# Reading a minibinder interface on bacterial YahA

The target was YahA, a bacterial protein, though the sequence used may cover only one domain. The site took in a helical region, the neighboring loop and strands, and a second pair of strands joined by a short loop.

Target sequence: MDNQVAKIILQQIGGRRFVAMTGSHDFINLGNGLRMSLSRNKTSANRLEIIYDEGADLYDLRFYRQSMNHKTFEVKTKDIKTYEGVYCDMLEDIFTDVTGLYTRF

Starting minibinder, 65 residues: NEEDEDEGNSFRVLTIEQAAKVYFKRLLRVLKAGGSSDDAARVLRSASPEETRLAFKYLREYLAQ

Predicted starting complex, target first:
């Protein structure tokens, strides 16, 4: 049942419409959240993690850049923008505000 | 995988282990094609450190027999 939180988050951010509009892909169940890869956008971020804070019933969001050293395969991350205590109905607006990618018409 | 078909393939949600298996299969393809470390890095571009570790673990196990 670990997949339910991630699937709920994906539905709350717009599901099929979100994917079609933004080109977001490679969705990963984190157990308590959802990670995705981002298409080209107005920032250097190429990843978004959305983590469910069960105690608060709110989300924490982390837009970041992940890169890999091609010789050592070491992965580095750099936080681009973070949010704490986000209501589910703000997920799309925050996504658009950070990335410039619209989730709906 | 019946749940994935209902949601469509473009936004199927994978576990870390499932994603690592996908990366492993892609890495194996690179190896069989005689690809470089740059080719392997491109395959692993989306992978977290844990997915990368697991993918190489699976690759080593496969190659060992």
């Amino acid at each position: 049942m670990d997949n339910q939180v991630a699937k709920i988050i994906l539905q709350q951010i717009g599901g099929r419409r979100f994917v079609a509009m933004t080109g977001s892909h490679d969705f990963i169940n984190l157990g308590n959240g959802l990670r995705m890869s981002l298409s080209r956008n107005k920032t250097s971020a190429n990843r978004l993690e959305i983590i469910y804070d069960e105690g608060a019933d709110l989300y924490d969001l982390r837009f970041y850049r992940q890169s890999m050293n091609h010789k050592t395969f070491e992965v580095k991350t750099k936080d681009i923008k973070t949010y704490e205590g986000v209501y589910c109905d703000m997920l799309e607006d925050i996504f658009t505000d950070v990335t410039g990618l619209y989730t709906r018409f | 995988n019946e749940e994935d078909e209902d949601e469509g393939n473009s936004f199927r949600v994978l576990t870390i282990e499932q994603a690592a298996k996908v990366y492993f299969k892609r890495l194996l393809r690179v190896l069989k094609a005689g690809g470089s470390s740059d080719d392997a890095a491109r395959v692993l571009r989306s992978a977290s450190p844990e997915e990368t570790r697991l993918a190489f673990k699976y690759l080593r196990e496969y190659l060992a027999q």

Every structure and binding outcome here was predicted by computer, and none was measured.

## 1. L to F at position 44

Binder L44, in helix 3, rested against target M68 and F73. The phenylalanine mutant was predicted to be less able to bind than the starting design. It could not be placed reliably on the target, so its contacts were unknown, but a rigid ring may have been too bulky there.

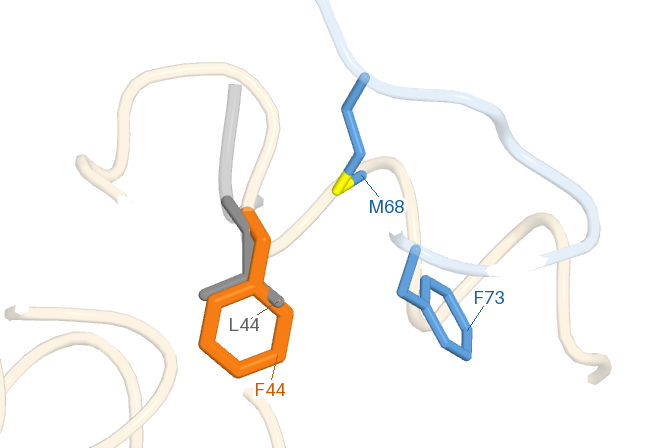
L to F at position 44, with the old side chain gray, the new one orange, and target M68 and F73 blue. These views use one predicted model apiece and draw its polar contacts as dashes; some don't hold up in repeat predictions, and the text doesn't count them.

## 2. A to L at position 41

Binder A41, a turn earlier in the same helix, sat against target H70 and F73. The computed effect of leucine was unfavorable for binding. No dependable pose emerged. Alanine lets a helix approach a surface closely, which leucine may have prevented.

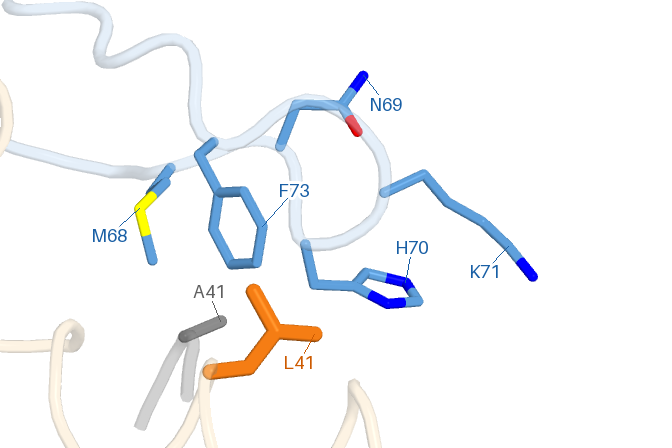
A to L at position 41, near target M68, H70 and F73.

## 3. E to D at position 7

Binder E7, in helix 1, had no lasting contact with the target. The mutant bearing aspartate performed like the current lead in the predictions. D7 made no steady contact either, so shortening the acid probably mattered little.

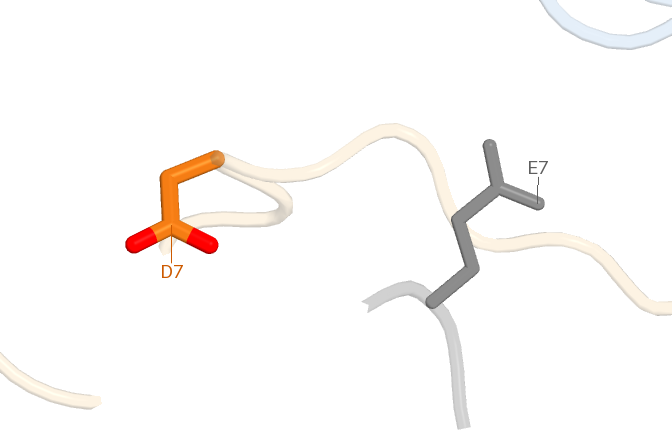
E to D at position 7, with the old binder overlaid on the new pose.

## 4. G to L at position 8

Binder G8 lay in the loop after helix 1 and did not consistently touch the target. Leucine was expected to leave the binder about as able to bind. The added hydrophobic group found no regular partner, and the starting design remained the current lead.

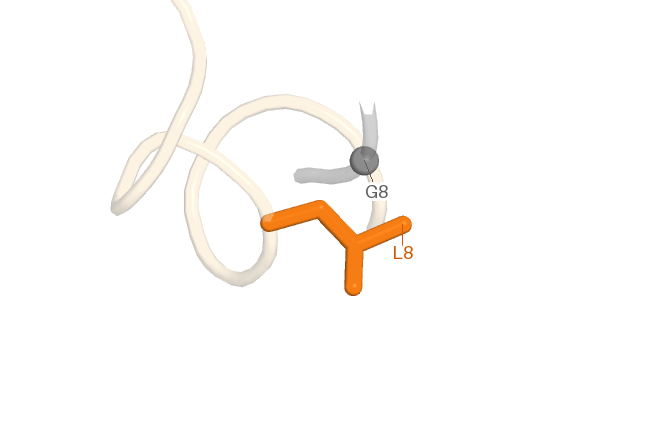
G to L at position 8, with the old binder overlaid on the new pose.

## 5. F to M at position 11

Binder F11, further along that loop, leaned on target L10, R16 and V19. The modelled effect was favorable for binding, and this mutant became the current lead. M11 kept those partners and added target G15. A flexible methionine probably followed the surface better than a flat ring.

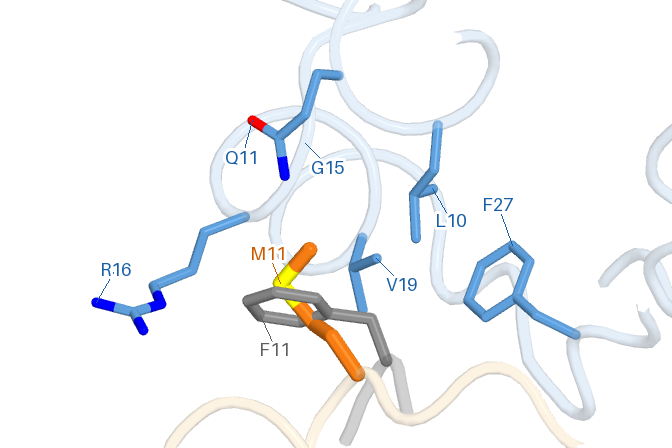
F to M at position 11, among target L10, G15, R16 and V19.

## 6. T to L at position 15 and P to M at position 49

Binder loop residue T15 grazed target N3, while binder P49, in helix 4, lay against target V75. The double mutant was predicted to underperform the current lead by a wide margin. It had no reliable pose. Both edits added bulk near the target, but their effects could not be separated.

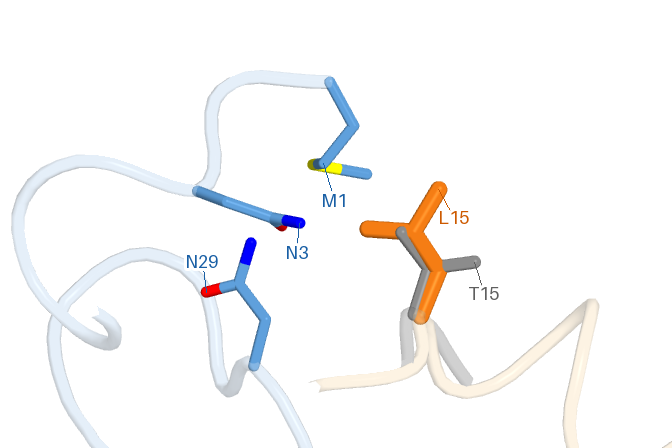
T to L at position 15, near target M1, N3 and N29.

## 7. A to Q at position 41 and P to S at position 49

Binder A41 touched target H70 and F73, and binder P49 touched target V75. Together these edits were predicted to leave the binder less able to bind.

Q41 kept both partners and hydrogen-bonded to H70, and S49 still met V75. However, binder F56 lost target F73, and the backbone hydrogen bond to target R47 moved from binder R45 to S46. The helices may have shifted at a cost the new bond could not repay, though neither edit was tested alone.

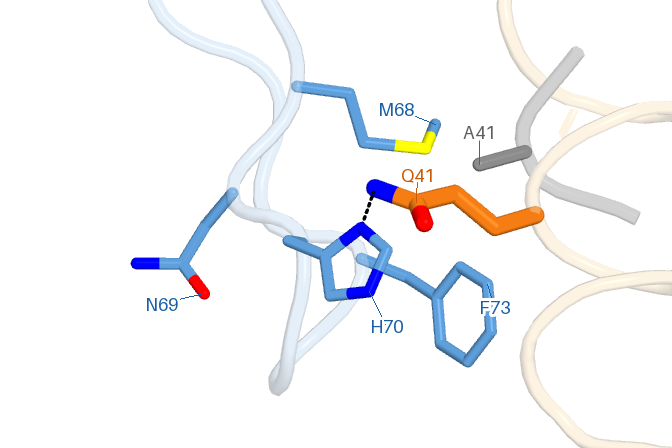
A to Q at position 41, near target M68, H70 and F73.

## 8. E to N at position 51

Binder E51, in helix 4, formed a salt bridge with target R35. The computed effect was strongly unfavorable for binding, and no trustworthy pose remained. Asparagine is shorter and uncharged, so losing the ion pair was the likely cause.

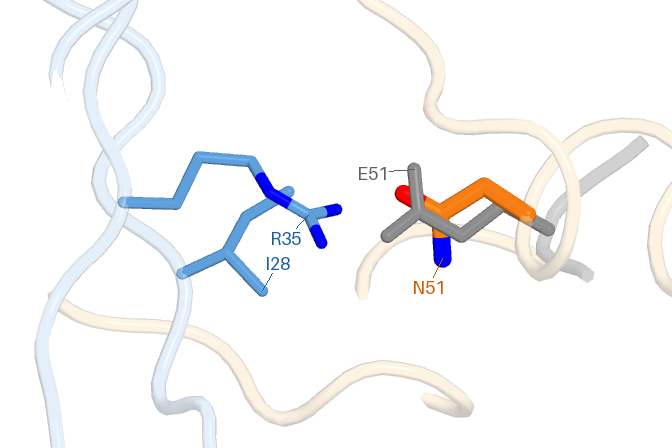
E to N at position 51, near target I28 and R35.

## 9. E to R at position 7

In the current lead, binder E7 only brushed target R16. The mutant bearing arginine was predicted to perform about the same and was not kept. R7 had no steady partner, and binder V13 lost a backbone hydrogen bond to target N3. Together with mutant 3, this suggested that charge here mattered little.

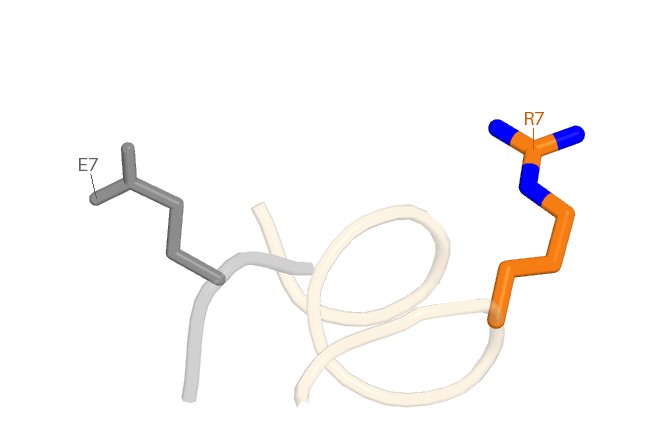
E to R at position 7, with the old binder overlaid on the new pose.

## 10. V to I at position 13

Binder loop residue V13 lay against target F27, I28 and N29, with a backbone hydrogen bond to N3. Isoleucine was predicted to leave the binder better able to bind, and it was carried forward.

I13 lacked the N3 bond but kept the packing and extended it to target A6, K7, L10 and L34. Binder S46 also gained a backbone hydrogen bond to target R47. The extra carbon apparently helped fill a largely hydrophobic pocket.

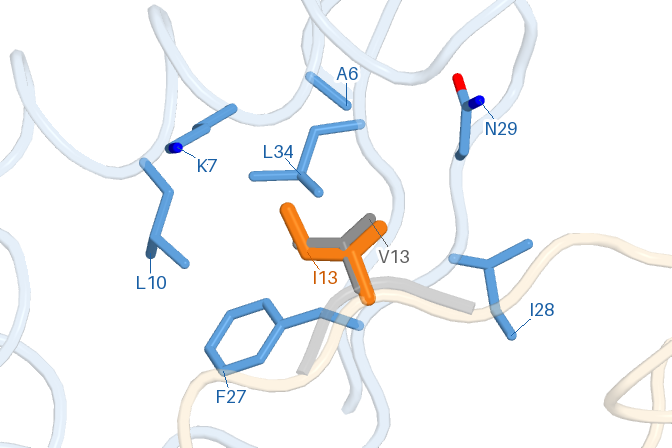
V to I at position 13, among target A6, K7, L10, F27 and L34.

## 11. I to F at position 13

Binder I13 now occupied the pocket around target L10, F27 and L34. The modelled effect of phenylalanine was highly unfavorable for binding. F13 still reached the pocket but lost target I28 and N29, while binder M11 lost target L10, G15 and R16. The ring probably displaced the loop, showing how an oversized residue can cost a neighbor its contacts.

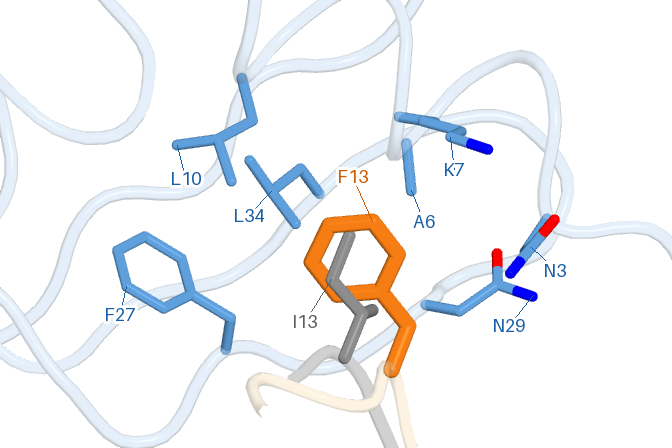
I to F at position 13, among target A6, K7, L10, F27 and L34.

## 12. I to P at position 16

Binder I16, in helix 2, made only glancing contact with target I28 and N29. The mutant bearing proline outperformed the current lead in the predictions and replaced it.

P16 settled against target I28. Further away, binder S37 gained a hydrogen bond to the backbone of target H70. Binder S46 traded its backbone bond to target R47 for packing against target D26 and a hydrogen bond to target S37. Proline restricts the backbone and often suits the start of a helix, so it may have seated the whole binder better.

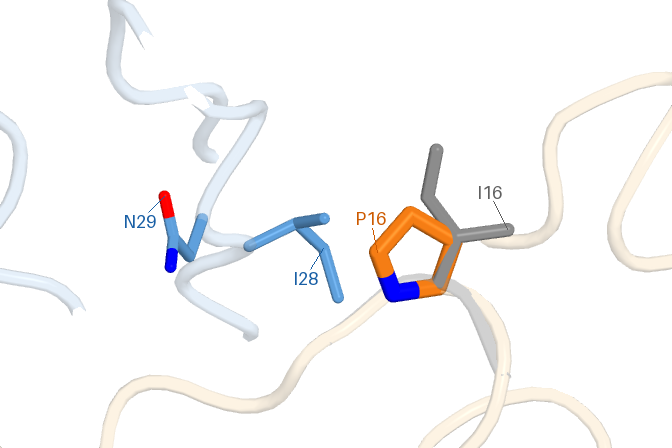
I to P at position 16, beside target I28 and N29.

## 13. I to E at position 13

Binder I13 was surrounded by target residues including A6, L10, F27 and L34. Glutamate was expected to leave the binder far less able to bind. No bound arrangement could be assigned with confidence. Burying a charge among mostly nonpolar groups was likely too costly, even with target K7 nearby.

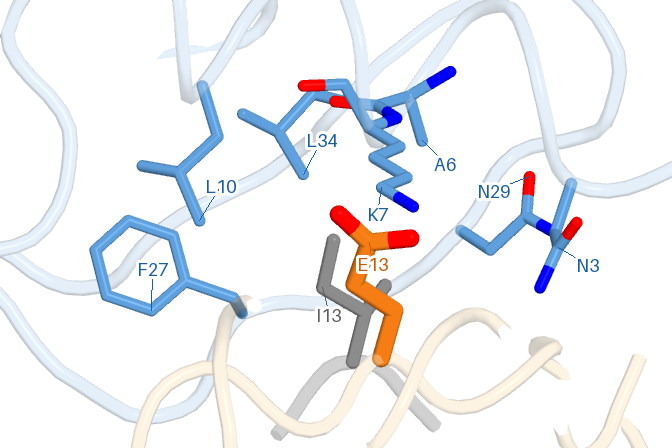
I to E at position 13, among target A6, K7, L10, F27 and L34.

## 14. F to L at position 56

Binder F56, in helix 4, met the ring of target F73. The computed effect of leucine was sharply unfavorable for binding. L56 held no steady contact with the target. Although still hydrophobic, it presumably lacked the reach and aromatic surface to engage F73.

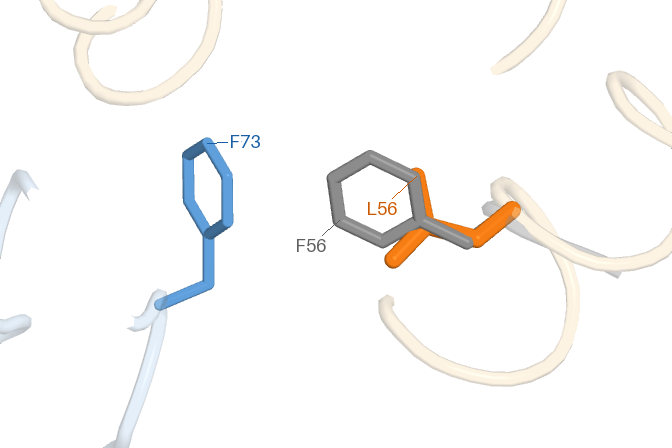
F to L at position 56, with target F73.

## 15. I to R at position 13 and A to L at position 19

Binder I13 filled the pocket by target L10 and F27, while binder A19, in helix 2, skimmed target I28. The mutant bearing both edits fell far behind the current lead in predicted binding. It gave no dependable pose. A large, charged residue at position 13 was a plausible cause given mutants 11 and 13, but L19 may also have contributed.

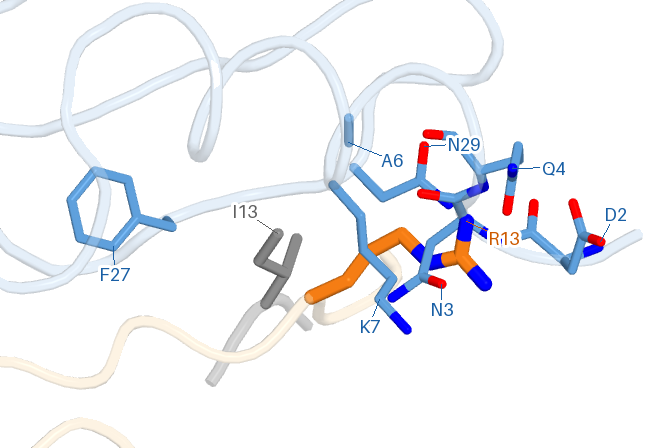
I to R at position 13, overlaid on the earlier design's pose near target A6, K7, F27 and N29.

## 16. S to P at position 10 and P to A at position 49

Binder loop residue S10 lightly touched target V19 and F27, and binder P49 rested on target V75. The pair was predicted to leave the binder better able to bind, and both edits joined the current lead.

P10 and A49 kept the same contacts, so these did not explain the gain. Adding one proline and removing another may have tuned the backbone, but neither edit could be credited alone.

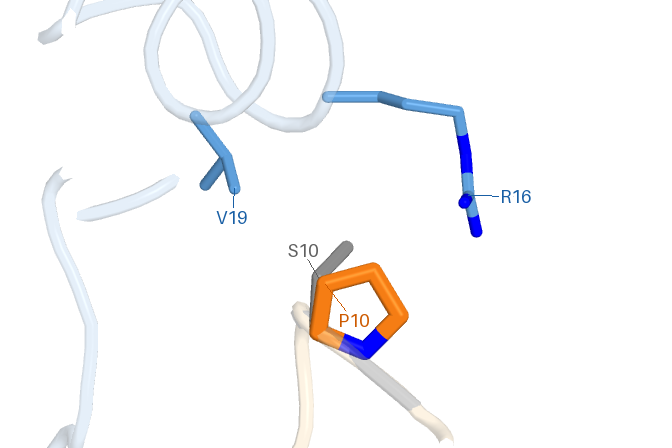
S to P at position 10, near target R16 and V19.

## 17. D to E at position 4

Binder D4, in helix 1, had no persistent target contact. The modelled effect was neutral for binding, and the edit was not kept. E4 also lacked a partner, consistent with this helix lying outside the interface.

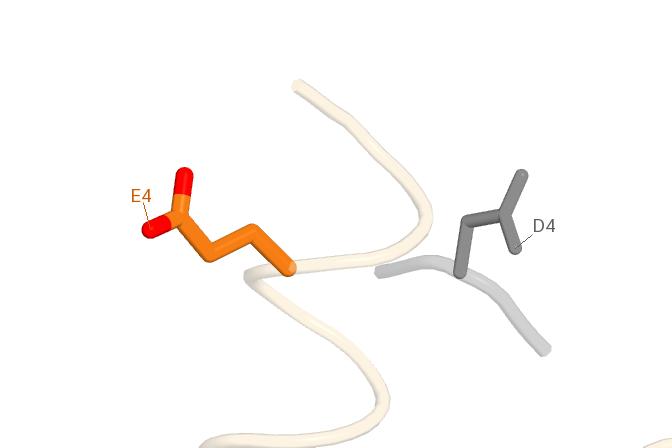
D to E at position 4, with the old binder overlaid on the new pose.

## 18. I to V at position 13 and L to R at position 44

Binder I13 sat among target L10, F27 and L34, and binder L44 by now rested on target M68 alone. The double mutant was predicted to underperform the current lead heavily, and it could not be placed reliably. Valine had ranked below isoleucine earlier yet still supported a pose, so a charge beside M68 may have added to the damage. The arginine edit was never tested alone.

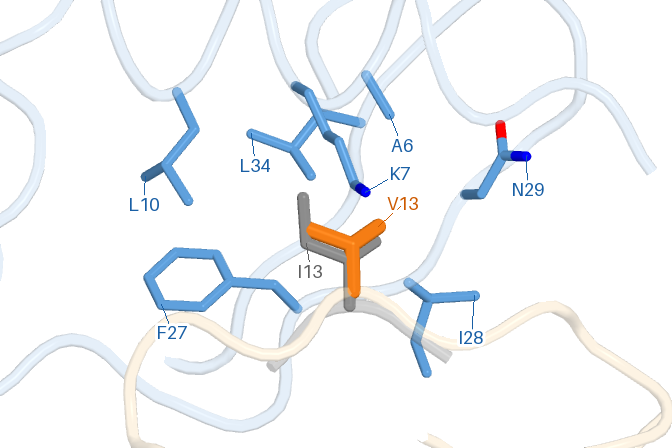
I to V at position 13, among target A6, L10, F27, I28 and L34.

## The final design and what YahA wants

Mutant 16 was the best overall, with far better predicted binding than the start. It carried S to P at position 10, F to M at position 11, V to I at position 13, I to P at position 16 and P to A at position 49.

Final sequence: NEEDEDEGNPMRILTPEQAAKVYFKRLLRVLKAGGSSDDAARVLRSASAEETRLAFKYLREYLAQ

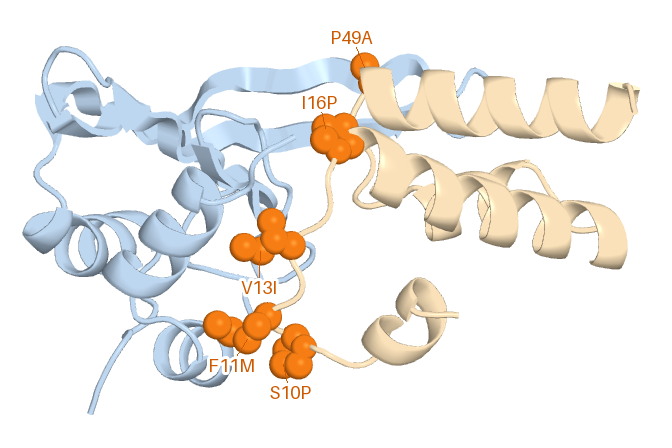
The final complex, with the target pale blue, the binder pale orange and side chains that differ from the start as orange spheres.

The predictions favored a binder that held two patches. On the first, the binder's loop placed flexible M11 against target L10, G15, R16 and V19, and branched I13 in the pocket around target A6, L10, F27 and L34. Binder L14 paired its backbone with that of target F27 and N29, and binder P16 rested on target I28.

On the second, the predictions favored small binder A41 against target H70 and F73, aliphatic binder L44 on target M68, aromatic binder F56 on target F73, and acidic binder E51 opposite target R35. Hydrogen bonds from binder S37, D38 and residues 45 to 47 accompanied this packing. Binder P10 and A49 were favored as a pair.

The changes to avoid, by these predictions, were a ring or a charge at position 13, extra bulk at 41 or 44, and loss of the acid at 51 or the ring at 56. The edits tried at positions 4, 7 and 8 made little difference to computed binding.